Client: What is the starting design, and how does it sit on its target?

Consultant: It is a nanobody modelled against a phage tail fiber protein from Bosea sp. Root670. Every structure and outcome here reflects a prediction model's view of the interface, not a laboratory measurement.

Client: These are the sequences I have, numbered sequentially along each chain rather than by an antibody scheme.

Target: MANLTSYARKKLGDHLVGHAAWTMPSPVYLALFTADPGLSGSFAAEVAGGDYARVNISAALSDADPTSGLIVNSTIITFPTPSASWGVVSHVGLCDAAAAGNLLTRQPLSVARLISSGDPFMLLEGQIQFSFA

Starting nanobody: EVQLVESGGGLVQTGDSLRLSCAASGSLSGNNVMAWFRQAPGKQRELVARVTYDGDTDYADFAKVRFTISRDTAKQTVYLQMSSLRPEDTAVYYCAVYTVSGEYWGQGTQVTVSS

Structure prediction before any mutation:
């Protein structure tokens, strides 16, 4: 709940109680942000330019743990090499599209990272985590 | 403080082999990924190969056949064995270590492959 956006909360909630079906987002993408996108899931602070692109992480995410509900990235996530600075990336978020679309979750990185031009960026196993509890 | 020192670069001829080494001084905690990148003049730095703490490897397409990455976890050292070198492999080769809190970079070692 802490990580879910308003969009995701409503879609999951309505689906769970049988009021409105929600089609599974597929594929899912990871987006980078220079500030918290917030409950509203704003893309205003999403990285732009410098050859930045969201990364399809559908294959990198674990199934939800049957006890805790925890989902983690079970493989390394690698972003395109920046051709210009992406700024200080402080948050990441799960999206339902490669561009535009809806933000489903957001979370802070444990350490904000300055991503300079030419410096490849990757996230290690376990750095992306979320659950529905 | 972690510092990375590359070695093994130099001038070689087409078809030669060369082994790069990179040792981390200081303590690396937790799971980490050690990697080699390269940067040719006028080009962006590009991944050559990476190896996880558990030993899983991943290679750029140009490196899959001719290069082998390995690590010695006890010595905190990563190696890149390069064979069948070509002039296109001429670049500065950089060692990197990625951790959950950030990354460390070496100063680079020059590899020059003459015709």
């Amino acid at each position: 709940m802490a990580n879910l956006t308003s969009y995701a909360r409503k879609k999951l909630g309505d689906h769970l109680v049988g009021h409105a079906a929600w089609t599974m987002p597929s594929p899912v993408y990871l987006a980078l942000f220079t500030a918290d996108p917030g409950l509203s899931g704003s893309f205003a602070a999403e990285v732009a330019g410098g050859d930045y692109a969201r990364v399809n992480i559908s294959a990198a995410l674990s199934d939800a743990d049957p006890t805790s509900g925890l989902i983690v990235n079970s493989t390394i996530i690698t972003f395109p090499t920046p051709s210009a600075s992406w700024g200080v990336v402080s948050h990441v978020g799960l999206c339902d599209a490669a561009a535009a679309g809806n933000l489903l979750t957001r979370q802070p990185l444990s350490v904000a990272r300055l991503i300079s031009s030419g410096d490849p960026f990757m996230l290690l196993e376990g750095q992306i985590q979320f659950s529905f509890a | 403080e972690v510092q990375l020192v590359e070695s093994g670069g130099g001038l070689v001829q087409t078809g030669d082999s060369l082994r790069l080494s990179c040792a981390a001084s200081g303590s690396l905690s937790g799971n980490n990924v050690m990697a080699w990148f390269r940067q040719a003049p006028g080009k962006q730095r590009e991944l050559v190969a990476r190896v996880t703490y558990d030993g899983d490897t991943d290679y750029a397409d140009f490196a899959k056949v001719r290069f082998t990455i390995s690590r010695d976890t006890a010595k905190q050292t990563v190696y890149l064995q390069m064979s069948s070198l070509r002039p296109e492999d001429t670049a500065v080769y950089y060692c990197a270590v990625y951790t959950v809190s950030g990354e460390y970079w070496g100063q680079g070692t020059q590899v020059t492959v003459s015709s």

Consultant: The nanobody meets a site made mostly of loops. From its CDR3, Tyr98 hydrogen-bonds to the backbone of target Pro120 and rests against Met122, Val100 lies against target Gln127, and Glu103 forms a salt bridge with target Arg113. Val33 in CDR1 covers the target's Ile76 and Leu124, while Arg50 in CDR2 reaches its Ile76, Thr78 and Met122. In the framework, Phe37 and Trp105 press on target Pro120, and Arg45 pairs with target Asp119.

Client: Taking this as the template, the best design so far, what do the nanobody mutations p.Tyr98Ala and p.Val100Phe do?

Consultant: The pair scores below the template, and the model cannot place the variant reliably. Alanine offers neither a hydroxyl for the backbone of target Pro120 nor a ring for Met122, and phenylalanine may crowd target Gln127. Either CDR3 change could be responsible.

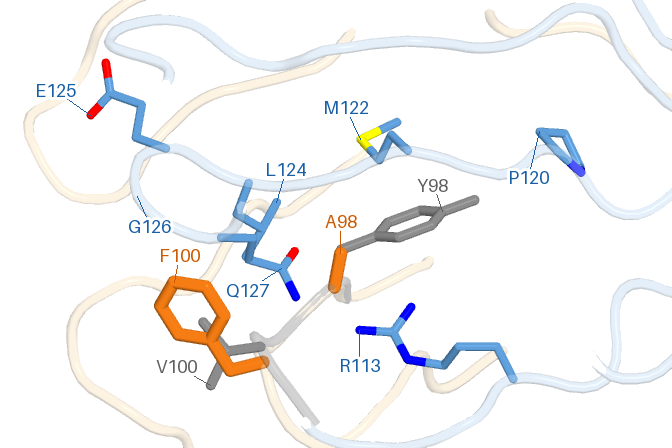
Mutations p.Tyr98Ala and p.Val100Phe overlaid on the template pose near target Pro120, Met122 and Gln127, with old side chains gray, new ones orange and target residues blue. Dashes in these pictures mark polar contacts in a single prediction; the text follows the consensus of the predictions, so the two can differ.

Client: What about p.Val100Ala with p.Ser101Tyr, also in CDR3?

Consultant: This step underperforms in silico, again with an uncertain placement. Alanine has less surface than valine to lay against target Gln127, and tyrosine puts a large ring where serine only grazes target Val111 and Arg113. Lost packing and crowding are both plausible.

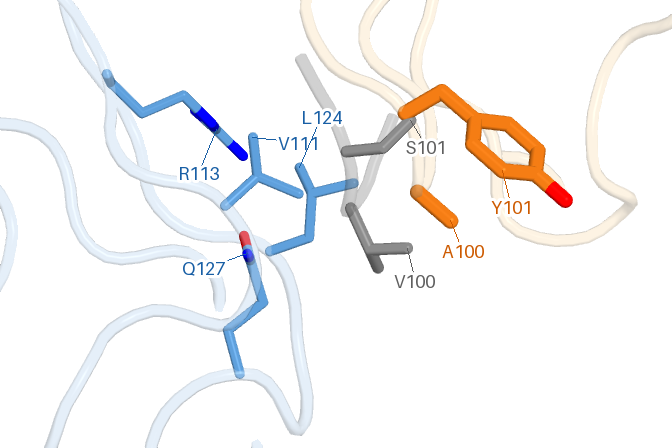
Mutations p.Val100Ala and p.Ser101Tyr overlaid on the template pose, beside target Val111, Arg113 and Gln127.

Client: And p.Thr52Ser in CDR2 with p.Tyr98Ala?

Consultant: That is computed to be unfavorable, and no dependable pose emerges. Thr52 only brushes target Ile76, so removing its methyl group seems minor. I suspect the loss of Tyr98's hold on target Pro120 and Met122, though it is not isolated.

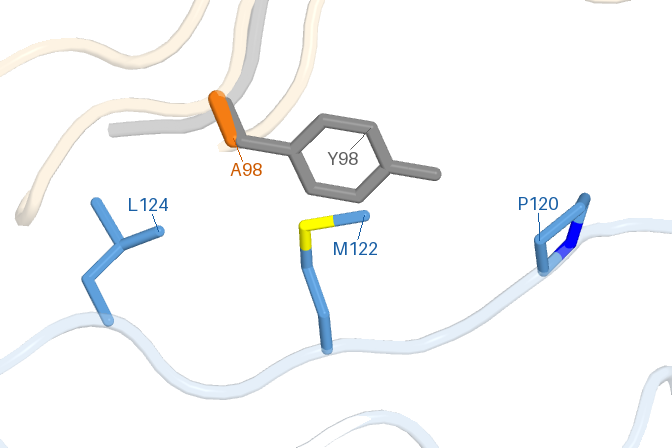
Mutation p.Tyr98Ala overlaid on the template pose, with target Pro120, Met122 and Leu124.

Client: Suppose CDR3 takes p.Tyr98Pro, p.Ser101Tyr and p.Gly102Leu.

Consultant: The variant scores below the template and has no convincing placement. Proline cannot reproduce tyrosine's hydrogen bond to target Pro120, and it constrains the backbone. The other mutations add bulk where small residues skim target Arg113, so the loop may no longer fit. The starting design remains the template.

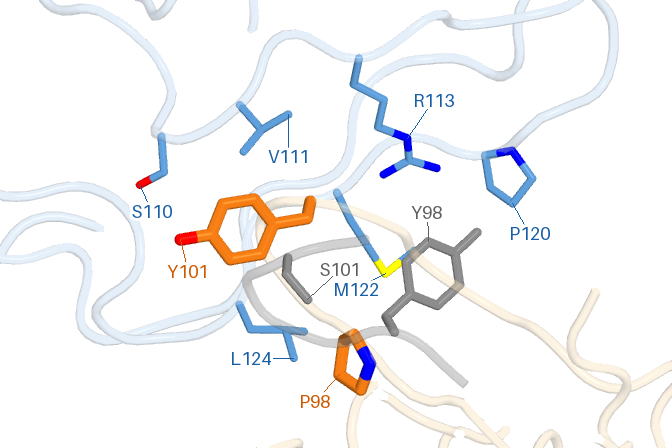
Mutations p.Tyr98Pro and p.Ser101Tyr, with target Val111, Arg113, Pro120 and Met122.

Client: How do p.Asp56Arg in CDR2 and p.Glu103His in CDR3 fare?

Consultant: They outperform the template in silico, and both carry forward. Asp56 has no stable contact, whereas the longer, positive arginine forms a salt bridge with target Glu125. Position 103 gives up its salt bridge to target Arg113, and the histidine instead lies against target Asp119 and hydrogen-bonds to it. That aspartate also gains a hydrogen bond from the nanobody's Trp105 while losing its pairing with Arg45. Removing negative charge near acidic target residues may help at both positions.

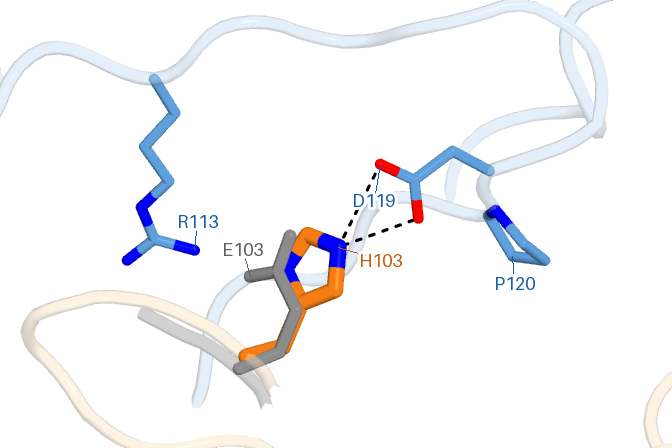
Mutation p.Glu103His, with target Arg113, Asp119 and Pro120.

Client: On that template, what comes of p.Val100Ile, p.Ser101Asp and p.Gly102Ser?

Consultant: This CDR3 trio is computed to be favorable and joins the template. Ile100 keeps valine's packing on target Gln127 and its backbone hydrogen bonds to Arg113 and Gln127. Ser102, like glycine, hardly meets the target. The clearest change is at 101, where a glancing serine becomes an aspartate that hydrogen-bonds to target Ser110, rests on Val111 and bonds through the backbone to Arg113. A short acidic side chain plausibly suits this polar, positively charged spot, but the credit is shared.

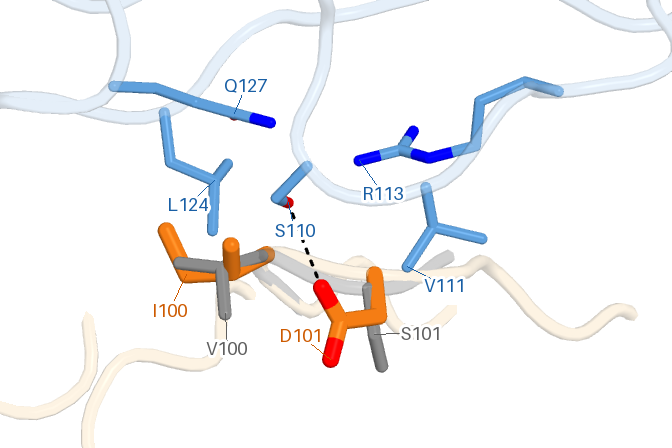
Mutations p.Val100Ile and p.Ser101Asp, with target Ser110, Val111, Arg113 and Gln127.

Client: What happens with p.Asn32Phe in CDR1 and p.Arg50Ser in CDR2?

Consultant: The result scores above the template, so both are kept. Serine gives up arginine's hydrogen bond to target Thr78 and its packing on Ile76 and Met122, leaving a faint touch on Ile76. Phe32 only grazes target Leu124, where asparagine has no lasting contact. Elsewhere, the nanobody's Asn31 settles against Leu124 and its Gln44 against target Thr81, while Tyr98 loses some packing on Pro120. Removing a long side chain may let the nanobody reseat itself, since the direct contacts do not explain the gain.

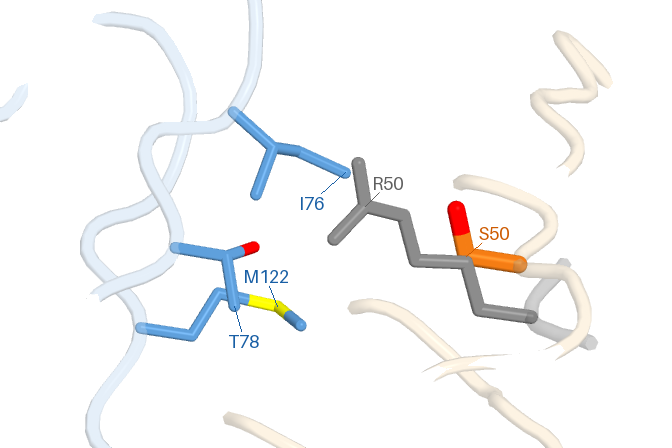
Mutation p.Arg50Ser, with target Ile76, Thr78 and Met122.

Client: How about p.Tyr98Leu with p.Asp101Arg?

Consultant: It scores far below the template, without a trustworthy pose. Leucine is hydrophobic enough for target Met122, but its side chain cannot hydrogen-bond to Pro120. Arginine replaces the aspartate bonded to target Ser110 and brings positive charge toward Arg113, which may repel it.

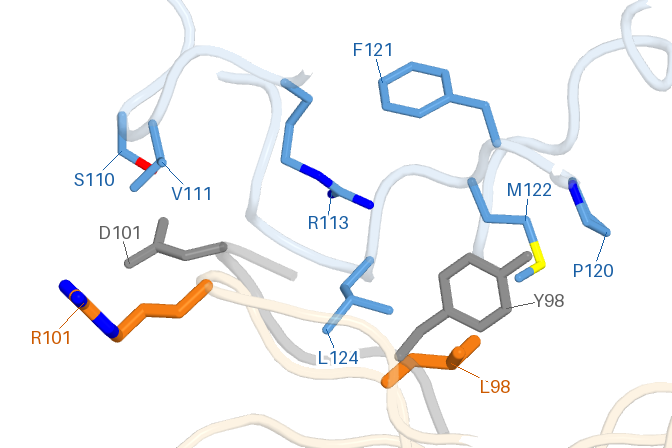
Mutations p.Tyr98Leu and p.Asp101Arg, with target Ser110, Arg113, Pro120 and Met122.

Client: And p.Tyr98Leu paired with p.Phe32Trp?

Consultant: That underperforms by a wide margin in silico, and the placement is again unresolved. Asp101 is intact here, so changing it is not required for such a drop. The missing Tyr98 bond to target Pro120 is the shared suspect, although tryptophan could also be too large where Phe32 skims target Leu124.

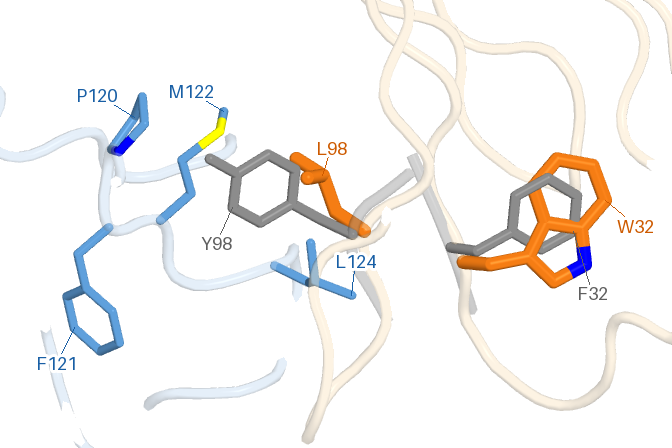
Mutations p.Tyr98Leu and p.Phe32Trp, with target Pro120, Met122 and Leu124.

Client: What of p.Asp58Ser in CDR2 and p.Thr99Glu in CDR3?

Consultant: Together they outperform the template in silico and become part of it. Position 58 makes no persistent target contact with either residue, and Glu99 brushes target Leu124 just as threonine does. The contacts do not account for this result; an effect on loop shape or charge distribution is only a guess.

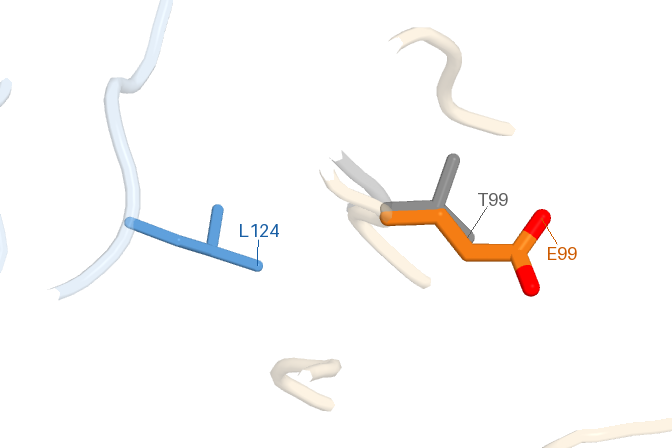
Mutation p.Thr99Glu beside target Leu124.

Client: Where do p.Arg56Lys, p.Tyr98Asp and p.Ser102His land?

Consultant: They score far below the template, with no reliable docking arrangement. Lysine keeps the charge that pairs with target Glu125, though with different reach, and histidine enlarges a residue at the fringe of target Arg113. Aspartate at 98 looks the most disruptive, putting a short, charged group where a ring covers hydrophobic target Met122.

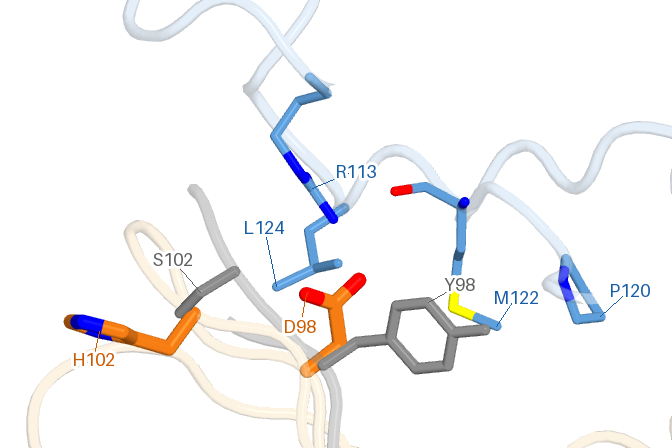
Mutations p.Tyr98Asp and p.Ser102His overlaid on the template pose, with target Arg113, Pro120 and Met122.

Client: Consider p.Ser50Leu, p.Ile100Leu and p.Ser102Glu.

Consultant: This step is computed to be unfavorable, although it keeps a defined pose. Leu100 preserves isoleucine's contacts with target Leu124 and Gln127, and Glu102 stays as peripheral to Arg113 as serine. Leu50 gains packing on target Ile76 and Met122, and framework Phe37 and Leu47 also meet Met122. However, the nanobody's Asn31 loses Leu124 and its Val33 loses Met122. Bulk at 50 may shift the interface away from CDR1, which would fit the earlier gain on replacing arginine, but neither step isolates that position.

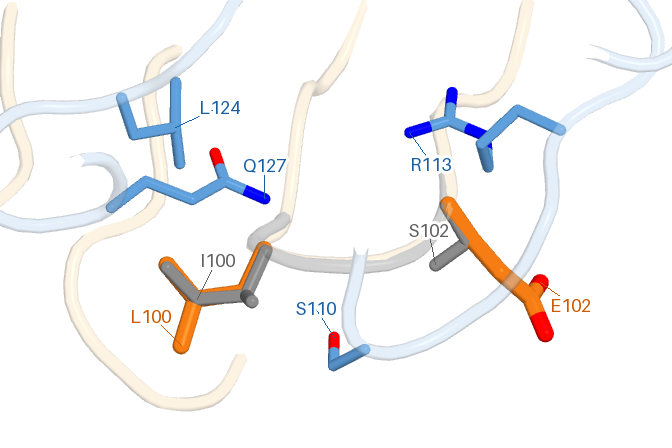
Mutations p.Ile100Leu and p.Ser102Glu, with target Arg113, Leu124 and Gln127.

Client: What if p.Phe32Asn and p.Glu99Thr restore two starting residues?

Consultant: The reversion scores below the template. Old and new side chains at both positions make only glancing contact with target Leu124, so the contacts offer no explanation. At least one of Phe32 and Glu99 appears to contribute, perhaps indirectly, and both stay.

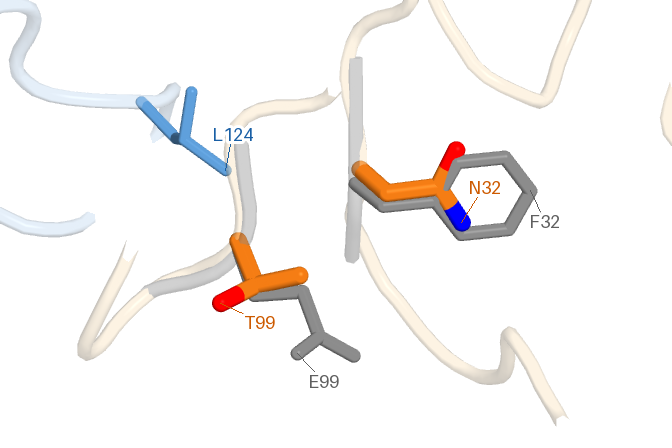
Mutations p.Phe32Asn and p.Glu99Thr beside target Leu124.

Client: How does p.Tyr98Asn do with p.Asp101Gly?

Consultant: It is computed to be strongly unfavorable, and the model settles on no clear pose. Asparagine can donate a hydrogen bond but probably lacks tyrosine's reach to target Pro120 and its surface for Met122. Glycine removes the side chain at target Ser110 and Val111 and may loosen CDR3.

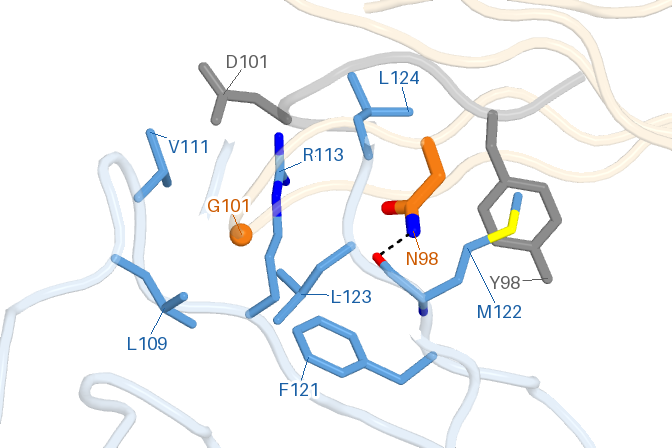
Mutations p.Tyr98Asn and p.Asp101Gly, with target Val111, Arg113 and Met122.

Client: And p.Tyr98Leu, p.Asp101Tyr and p.His103Glu together?

Consultant: In silico they underperform heavily, leaving the placement in doubt. Besides dropping Tyr98's hydroxyl, they put a bulky ring where Asp101 meets target Ser110 and Val111. They also remove His103, which in this template hydrogen-bonds to both target Arg113 and Asp119. Glutamate might pair with the arginine, but could repel the aspartate.

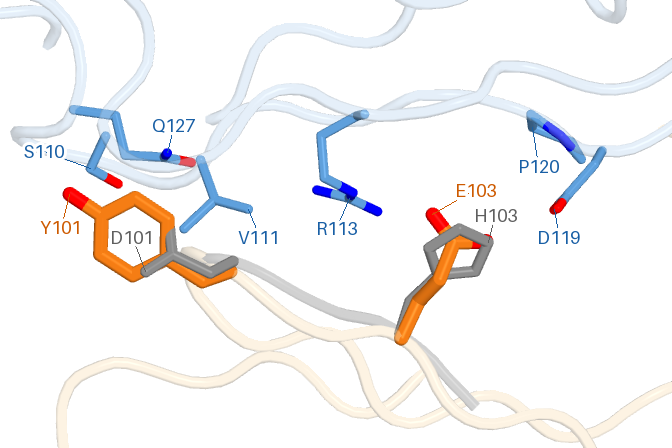
Mutations p.Asp101Tyr and p.His103Glu overlaid on the template pose, with target Ser110, Val111, Arg113 and Asp119.

Client: What is the outcome for p.Tyr98Gly with p.Ser102Asp?

Consultant: The pair scores far below the template and cannot be positioned with confidence. Glycine leaves nothing to cover target Met122 or reach Pro120. Aspartate at 102, where serine scarcely meets target Arg113, evidently does not compensate, despite the complementary charge.

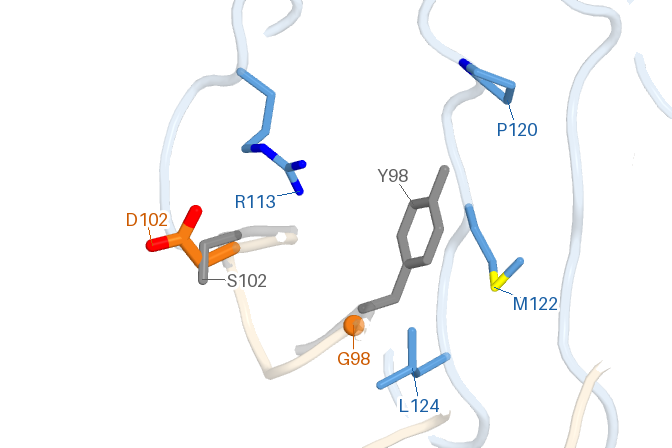
Mutations p.Tyr98Gly and p.Ser102Asp overlaid on the template pose, with target Arg113, Pro120 and Met122.

Client: How do p.Phe32Asn, p.Ser102Gly and p.His103Glu compare?

Consultant: They are computed to be very unfavorable, and the pose becomes uncertain even with Tyr98 present. Phe32 and Ser102 touch the target only lightly, so I suspect the exchange of His103 for a negative charge beside target Asp119. Still, all three residues occur in the starting design, so their effect likely depends on the surrounding mutations.

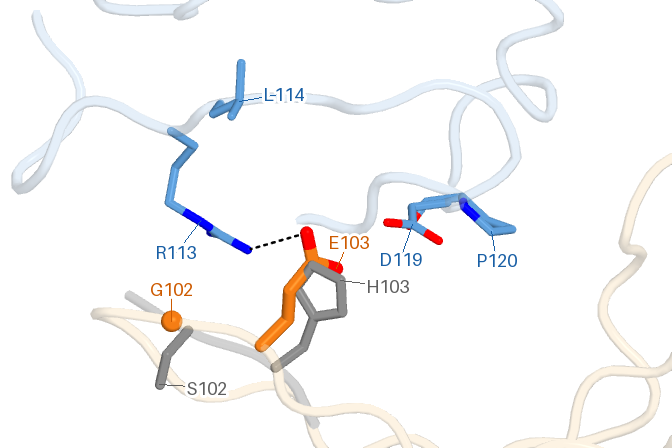
Mutations p.His103Glu and p.Ser102Gly, with target Arg113, Asp119 and Pro120.

Client: What about p.Tyr98Phe with p.Asp101Tyr?

Consultant: This variant scores far below the template, with no dependable placement. Phenylalanine keeps the ring for target Met122 and lacks only the hydroxyl, which hints that the bond to Pro120 matters. But Tyr101 also displaces the aspartate at target Ser110 and could explain the drop by itself.

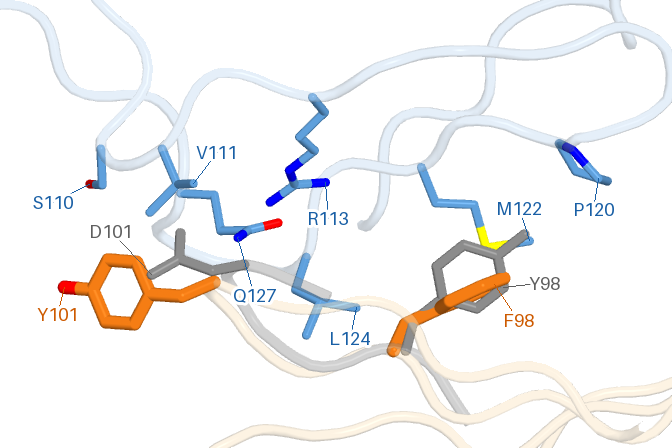
Mutations p.Tyr98Phe and p.Asp101Tyr, with target Ser110, Val111, Pro120 and Met122.

Client: Which design comes out best overall?

Consultant: It is the template carrying p.Asn32Phe, p.Arg50Ser, p.Asp56Arg, p.Asp58Ser, p.Thr99Glu, p.Val100Ile, p.Ser101Asp, p.Gly102Ser and p.Glu103His. It scores far above the start, and its interface is predicted with confidence.

Final nanobody: EVQLVESGGGLVQTGDSLRLSCAASGSLSGNFVMAWFRQAPGKQRELVASVTYDGRTSYADFAKVRFTISRDTAKQTVYLQMSSLRPEDTAVYYCAVYEIDSHYWGQGTQVTVSS

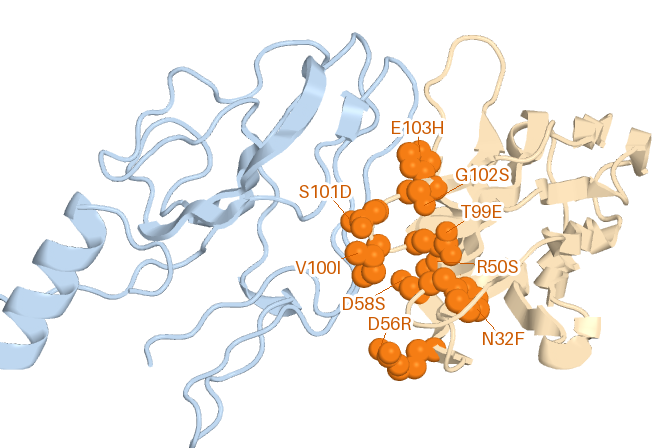
The whole final complex, with the target pale blue, the nanobody pale orange and side chains that differ from the start as orange spheres.

Client: So what does this target want from a binder?

Consultant: The predictions favor covering the target's hydrophobic Pro120, Met122 and Leu124 and pairing the polar groups around them. On the nanobody, Tyr98 supplies both a ring and a hydrogen bond to the target backbone; every variant replacing it scores lower, though none changes it alone. Asn31, Val33, Phe37 and Trp105 complete that cover, while framework Gln44 and Arg45 meet target Thr81.

Around this core, the predictions favor a branched aliphatic residue such as isoleucine at 100 against target Leu124 and Gln127, aspartate at 101 by Ser110 and Arg113, histidine at 103 between Arg113 and Asp119, and arginine at 56 opposite Glu125. They lean toward a small residue at 50, and toward Phe32 and Glu99 for reasons the contacts leave open. Since the mutations come in groups, these preferences are inferences. The changes to avoid, on this computed evidence, are replacing Tyr98, putting bulky or positive side chains at 101, and returning a negative charge to 103.